# Fitting a helical minibinder to YeeF

The binding site on YeeF, a protein from Bacillota, posed a problem of mixed chemistry. Nonpolar side chains on its helices, strands and loops lay among lysines and arginines, so a binder had to cover greasy patches while accommodating the charged groups beside them.

The target sequence, possibly a single domain of YeeF, was: MTEGGGVIKGREYSQHAMERMAPNTPQVRAELSRRAEKTAEQLGYKQGTQKYYEFCKKYVDPRNIPPSVIEDAIASTKPVAGKIVGTFVHETADVKVIVNANGKIVTVIPK

The starting binder, 63 residues forming three helices, was: MSVNELAAIVAEAMRSGMSPSEIKRRIKDAVDEIMEELDEDEDDEEEFDILFYLTEEVFKYIQ

The predicted pose of the binder on its target:
């Protein structure tokens, strides 16, 4: 998974979407923990505090979602307006895919 | 504040050229508030993910 997001088959994915898609392996979790800690520190959270721990724990959540599952959800559904203005949701029994108006994948949430 | 309000603030800050230190302060305050409000409900996954997405976008922008 690429820091800063990436492009898969011509579709742009956010960094967080790619992190959620990543396999749940020790190697991936170690990298995501480093990213979470960097972000927490940039936000001003202090290592060893409850807020730092809770932020990192919530942030690191790789779920091993193949790009084909995401492309299938987009192709097979009509999008509905998301909770956040300017976002749209493609939902199947397997996954909820959230895109912006430009079609960039903002995040993916497995069911 | 809601995650919707944060998204609007971030978008405007990026367009207007808000200072890196001010954007950072605003995102930290918002994350603190939203993390407390959303607490730990599975129904809030969409909002948490948008919060993380916005945080990443802000730090890429002020990099």
């Amino acid at each position: 998974m690429t820091e800063g997001g990436g492009v898969i088959k011509g579709r742009e994915y956010s960094q967080h979407a790619m992190e959620r898609m990543a396999p749940n392996t020790p190697q991936v979790r170690a990298e995501l923990s480093r990213r979470a800690e960097k972000t927490a520190e940039q936000l001003g959270y202090k290592q060893g505090t409850q807020k730092y721990y809770e932020f990192c724990k919530k942030y690191v959540d790789p779920r091993n979602i193949p790009p084909s599952v995401i492309e299938d959800a987009i192709a097979s559904t009509k999008p509905v307006a998301g909770k956040i203005v300017g976002t749209f949701v493609h939902e199947t029994a397997d996954v909820k895919v959230i895109v912006n108006a430009n079609g960039k994948i903002v995040t993916v949430i497995p069911k | 504040m809601s995650v919707n309000e944060l998204a609007a603030i971030v978008a405007e800050a990026m367009r207007s050229g808000m200072s890196p230190s001010e954007i950072k302060r605003r995102i930290k305050d918002a994350v603190d508030e939203i993390m407390e409000e959303l607490d730990e409900d599975e129904d809030d996954e969409e909002e948490f993910d948008i919060l993380f997405y916005l945080t990443e976008e802000v730090f890429k922008y002020i990099q």

All structures were computed, and each effect reflects a model's assessment of the interface, not a measurement. Each mutant was made from, and compared with, the best design so far, called the current lead.

## Helix 3 and the contacts flanking it

The first mutant carried I50->V, at a helix 3 position that rested against target I84. The modelled interface improved, and this mutant became the current lead. Valine kept the I84 contact with one carbon fewer, while a salt bridge between binder E36 and target K51 disappeared. These contacts did not explain the gain.

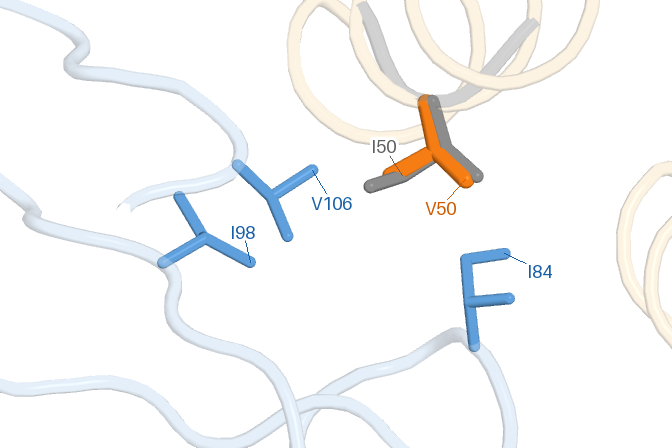
I50->V beside target I84, I98 and V106, with the old side chain in gray, the new one in orange and target residues in blue. Here and below, any dashes link polar atoms that lie close in one sampled model; the discussion ignores those that don't recur across predictions.

In K24->I/F48->Y/Y53->D, the original lysine grazed target Q42, the phenylalanine lay against target K58, and the tyrosine covered target S14 and V106. The combination was predicted to weaken binding. On the target, the new isoleucine reached L43, the new tyrosine kept K58, and the aspartate added a salt bridge to K104. An ion pair may have been poor compensation for an aromatic ring, but the three effects could not be separated.

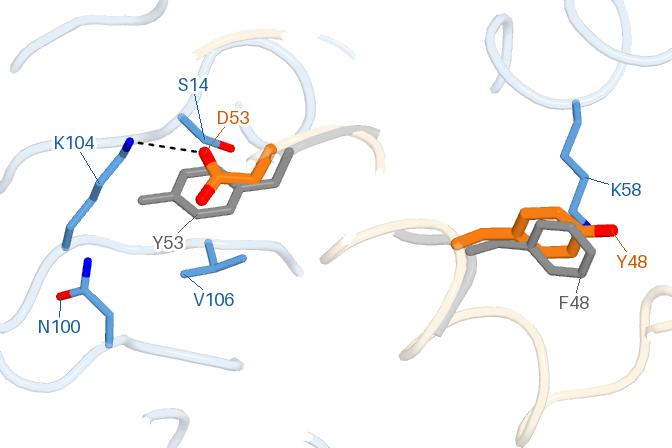
Y53->D and F48->Y with target S14, K58, N100, K104 and V106.

## Helix 1 and the target loop around I84

A7->Q lengthened a helix 1 side chain that only just reached target I84. The modelled interface deteriorated. Glutamine merely skimmed target I84 and V85, so it may have brought a flexible polar group to the loop without finding a partner for it.

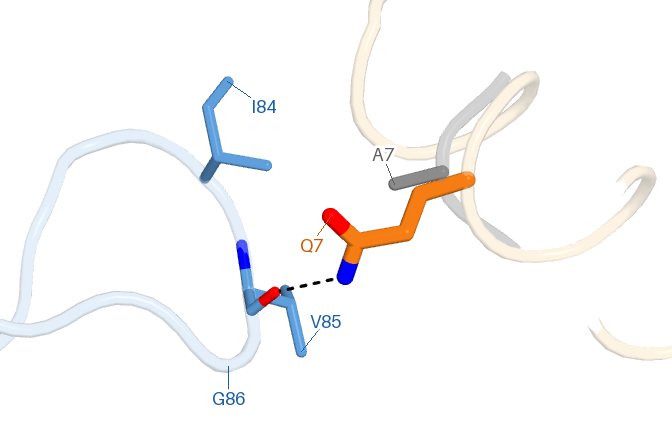
A7->Q beside target I84, V85 and G86.

The next mutant was N4->S/F48->Y/Y53->D. Binder N4 had hydrogen-bonded to the backbone of target K83 and V85, while the two rings met target K58, S14 and V106. These replacements were predicted to diminish binding. Serine held on to V85 alone, and binder D53 again paired with target K104. Either the shorter reach at position 4 or the lost ring at 53 could have contributed.

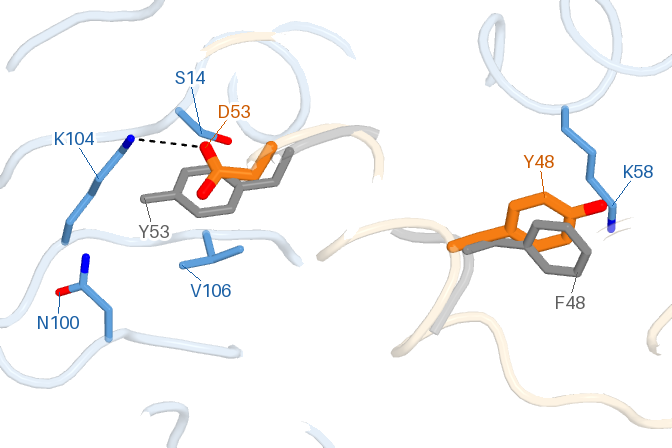
Y53->D and F48->Y among target S14, K58, N100, K104 and V106.

A7->V placed a branched, nonpolar side chain where alanine had brushed target I84. Predicted binding weakened. Valine made no fuller contact with I84, and binder K28 and V31 lost their hold on target L43. The extra bulk apparently bought no useful packing.

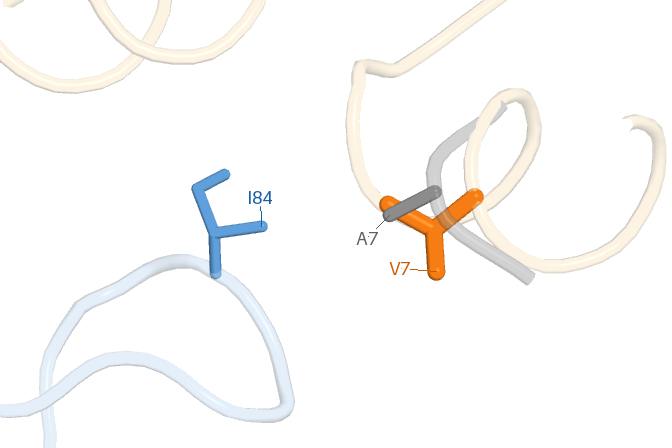
A7->V next to target I84.

## The acidic stretch leading into helix 3

E46->Q removed a charge while preserving shape. Binder E46 had formed a salt bridge with target K96, hydrogen-bonded to the backbone of target K83 and leaned on target I98. The modelled interface deteriorated. Glutamine retained everything except the salt bridge, which suggested that the charge itself mattered.

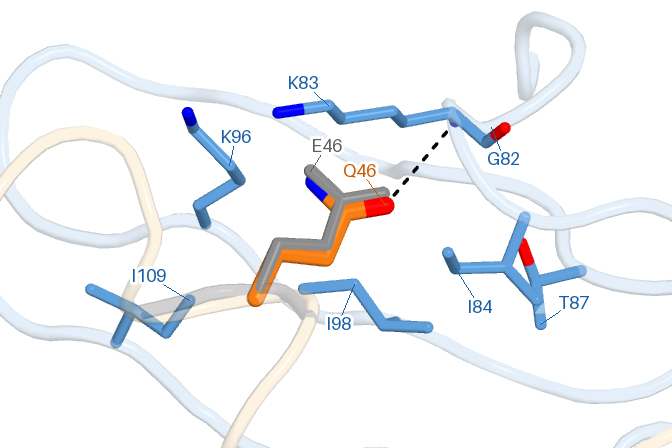
E46->Q with target G82, K83, I84, T87, K96, I98 and I109.

V3->N/E46->R reversed the same charge and also replaced a valine that touched target I84. The pair was predicted to weaken binding greatly. Asparagine still met I84, but arginine lost the glutamate's contacts and brought a positive charge close to target K96. Repulsion was a likely cause, although a cost at position 3 could not be excluded.

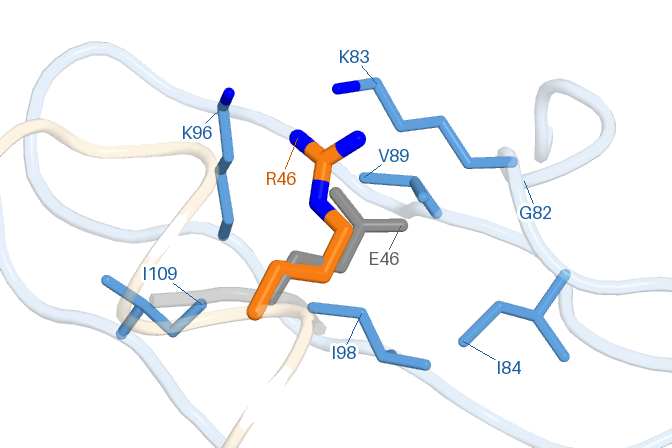
E46->R with target G82, K83, I84, V89, K96, I98 and I109.

A7->Q/D43->G/F48->Y altered the alanine at the edge of target I84, a loop aspartate with no steady partner, and the ring against target K58. The modelled interface improved, and all three replacements joined V50 in the current lead. Binder Q7 now settled against I84, Y48 kept the K58 contact, and G43 had no lasting contact with the target. Glycine may have relaxed the loop before helix 3, but no single replacement could be credited. Since A7->Q alone had been unfavorable, its companions evidently either altered or outweighed its effect.

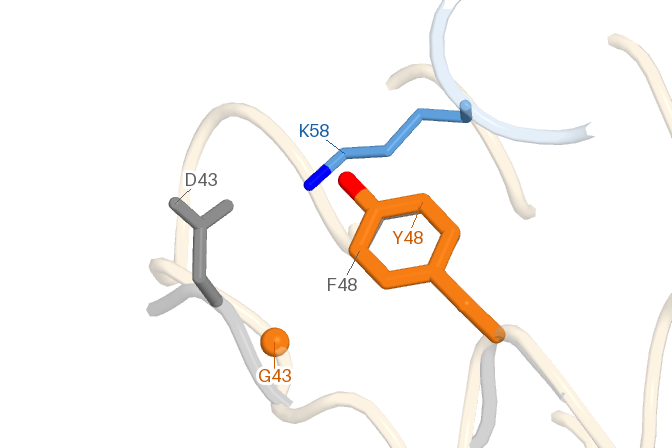
F48->Y and D43->G, shown with target K58.

## The patch around target L43

V31->T/T55->I changed two binder residues, on helices 2 and 3, that both touched target L43. The pair was predicted to boost binding and was carried into the current lead. Both kept L43, while threonine added target Y45 and isoleucine added target F55. Binder Y53 also gained a hydrogen bond to target N100 and contact with target K104. Fuller coverage of the nonpolar patch plausibly helped, though neither replacement was tested alone.

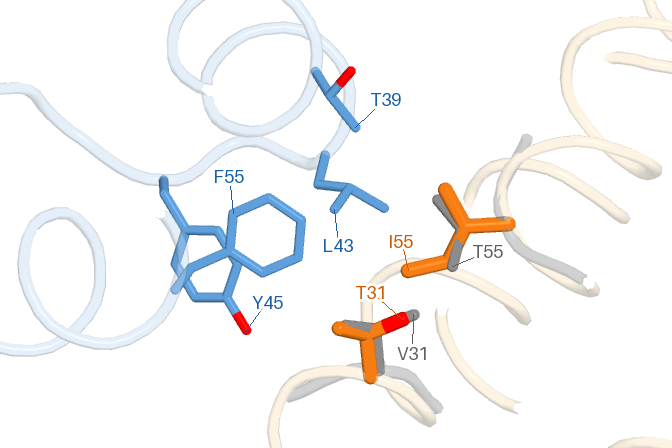
V31->T and T55->I with target T39, L43, Y45 and F55.

In A13->L/D29->N/F59->L, only the phenylalanine had steady partners, target Q42 and L43. The modelled interface was essentially unchanged, and the current lead was retained. Binder L59 kept Q42 but lost L43, which binder I27 now touched, and the other two replacements stayed out of contact. The ring at position 59 therefore seemed dispensable in this combination.

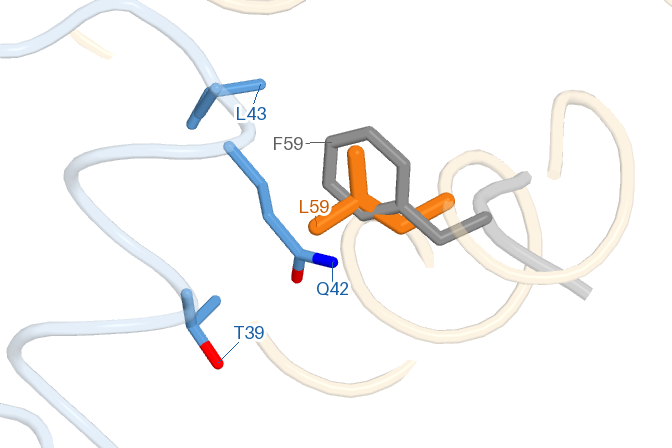
F59->L beside target T39, Q42 and L43.

## The L43 patch and the K83 region together

T31->S/E46->G trimmed two side chains, the threonine that met target L43 and Y45 and the glutamate that engaged target K83, K96 and I98. The modelled interface deteriorated sharply. Serine hydrogen-bonded to Y45 but left L43, and glycine made only glancing contacts. Loss of the glutamate's interactions fitted the earlier results at position 46, and glycine may also have destabilized the helix, but the serine's share was unknown.

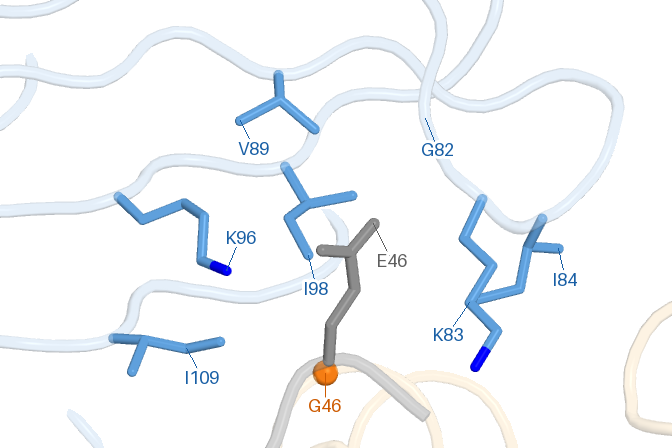
E46->G with target G82, K83, I84, V89, K96, I98 and I109.

D44->M/F59->P replaced a loop aspartate paired with target K83 and the ring lying on target Q42 and L43. This mutant was predicted to diminish binding severely. Methionine found no steady partner, proline scarcely reached Q42, and binder E45 lost its salt bridge to target R63. Proline lacks the backbone NH used in helical hydrogen bonds, so a distorted end of helix 3 may have compounded the lost ion pairs.

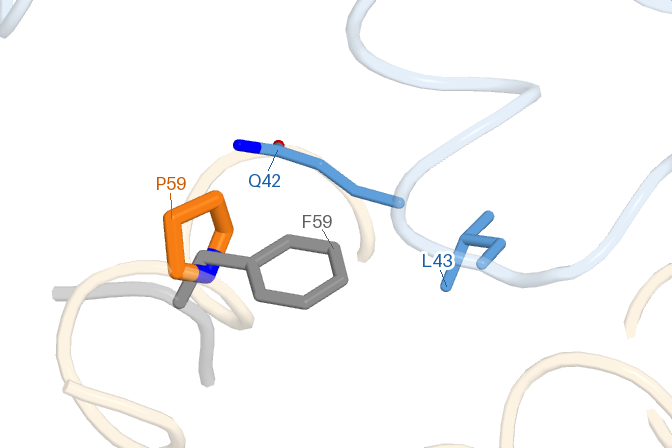
F59->P beside target Q42 and L43.

## Helix 3 between target K83 and K104

E47->D/Y53->D shortened a glutamate paired with target K83 and replaced the tyrosine that contacted target S14, N100, K104 and V106. The modelled interface deteriorated. Binder D47 preserved its salt bridge, while D53 paired with K104 and kept V106 but gave up S14 and N100. Position 53 thus looked the likelier source of the loss.

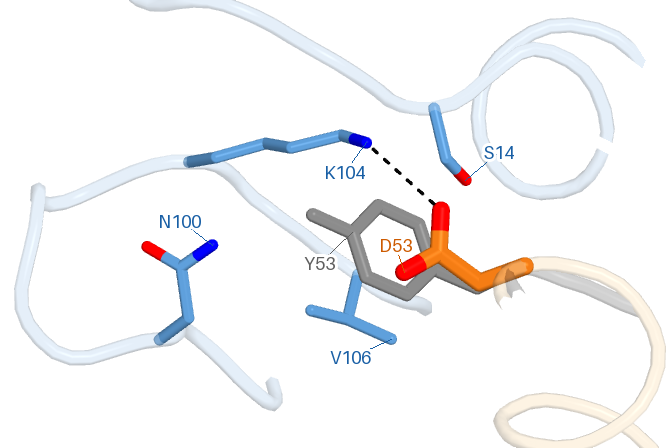
Y53->D with target S14, N100, K104 and V106.

Y53->D was then made alone, taking the ring away from the same target residues. It was predicted to weaken binding greatly. Aspartate again formed the salt bridge to target K104 while losing the contact with target S14 and the hydrogen bond to target N100. A carboxylate is costly to strip of water and covers little surface, which probably made it a poor substitute for tyrosine. The contacts did not show why the loss had been milder alongside E47->D.

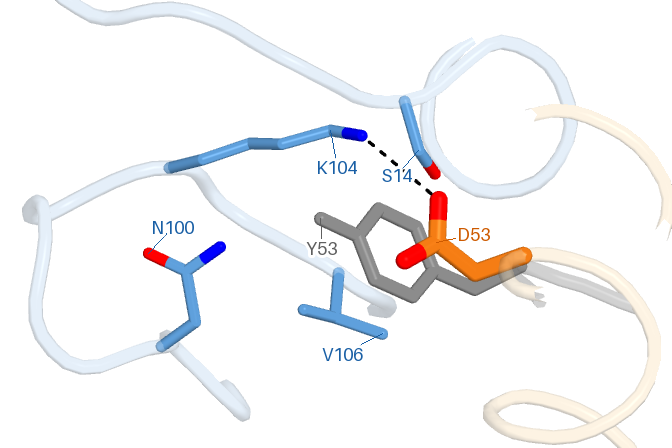
Y53->D amid target S14, N100, K104 and V106.

E47->D alone shortened the binder side chain that lay against target K83 and paired with its charge. Predicted binding stayed about the same, and the replacement was not adopted. Aspartate preserved both interactions, perhaps because the flexible lysine could accommodate either acid.

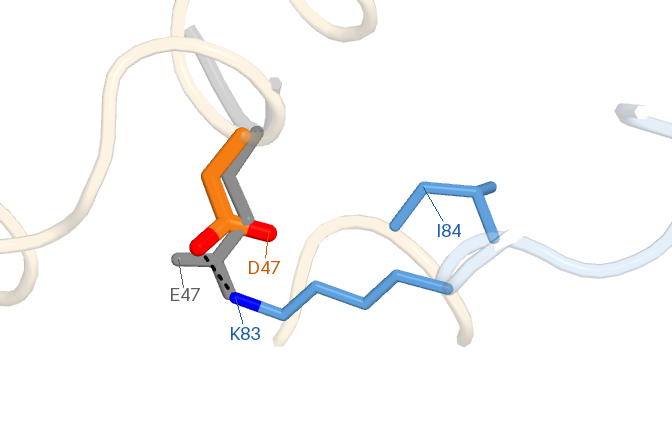
E47->D beside target K83 and I84.

Y53->D/F59->L removed two rings, one from target S14, N100, K104 and V106 and the other from target Q42 and L43. The modelled interface deteriorated steeply. Aspartate retained only V106 and K104, the latter through a salt bridge, and leucine retained only Q42. Because Y53->D alone had produced a large loss, it was probably sufficient to explain this one.

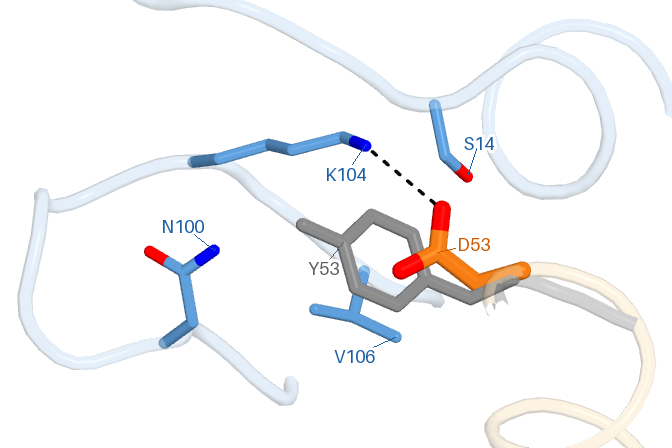
Y53->D, shown with target S14, N100, K104 and V106.

## The whole interface

The best design combined A7->Q/V31->T/D43->G/F48->Y/I50->V/T55->I. Its modelled interface was greatly improved over the starting one and was predicted with confidence.

Its sequence was: MSVNELQAIVAEAMRSGMSPSEIKRRIKDATDEIMEELDEDEGDEEEYDVLFYLIEEVFKYIQ

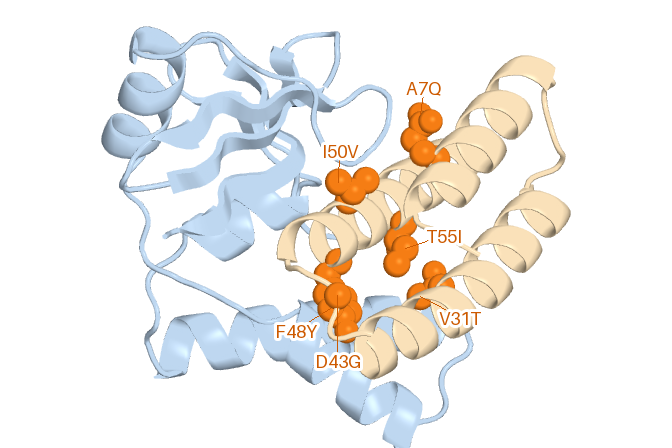
The final complex, with the target in pale blue, the binder in pale orange and the side chains that differ from the start as orange spheres.

The predictions favored a binder whose helix 3 combined acidic and aromatic side chains. The clearest preferences were glutamate at position 46, facing target K96 and the K83 backbone, and tyrosine at 53, spanning target S14, N100, K104 and V106. Either acid served at 47. Binder D49 engaged target H16, R20 and T107, and binder F52 lay among target H16, F55, K58 and Y59. Both appeared central, although neither was varied.

Around this core, the favored design presented V50 and Q7 to target I84, N4 to the neighboring target backbone, and T31 and I55 to the target's L43 patch, with glycine at binder position 43 and tyrosine at 48. Of the adopted replacements, only I50->V was shown to help alone.

The predictions argued against neutralizing or reversing the charge at binder position 46, enlarging position 7 by itself and, less certainly, introducing proline at 59 or losing the acid at 44. They also disfavored aspartate at 53, where a new salt bridge did not repay the loss of a well-placed aromatic ring.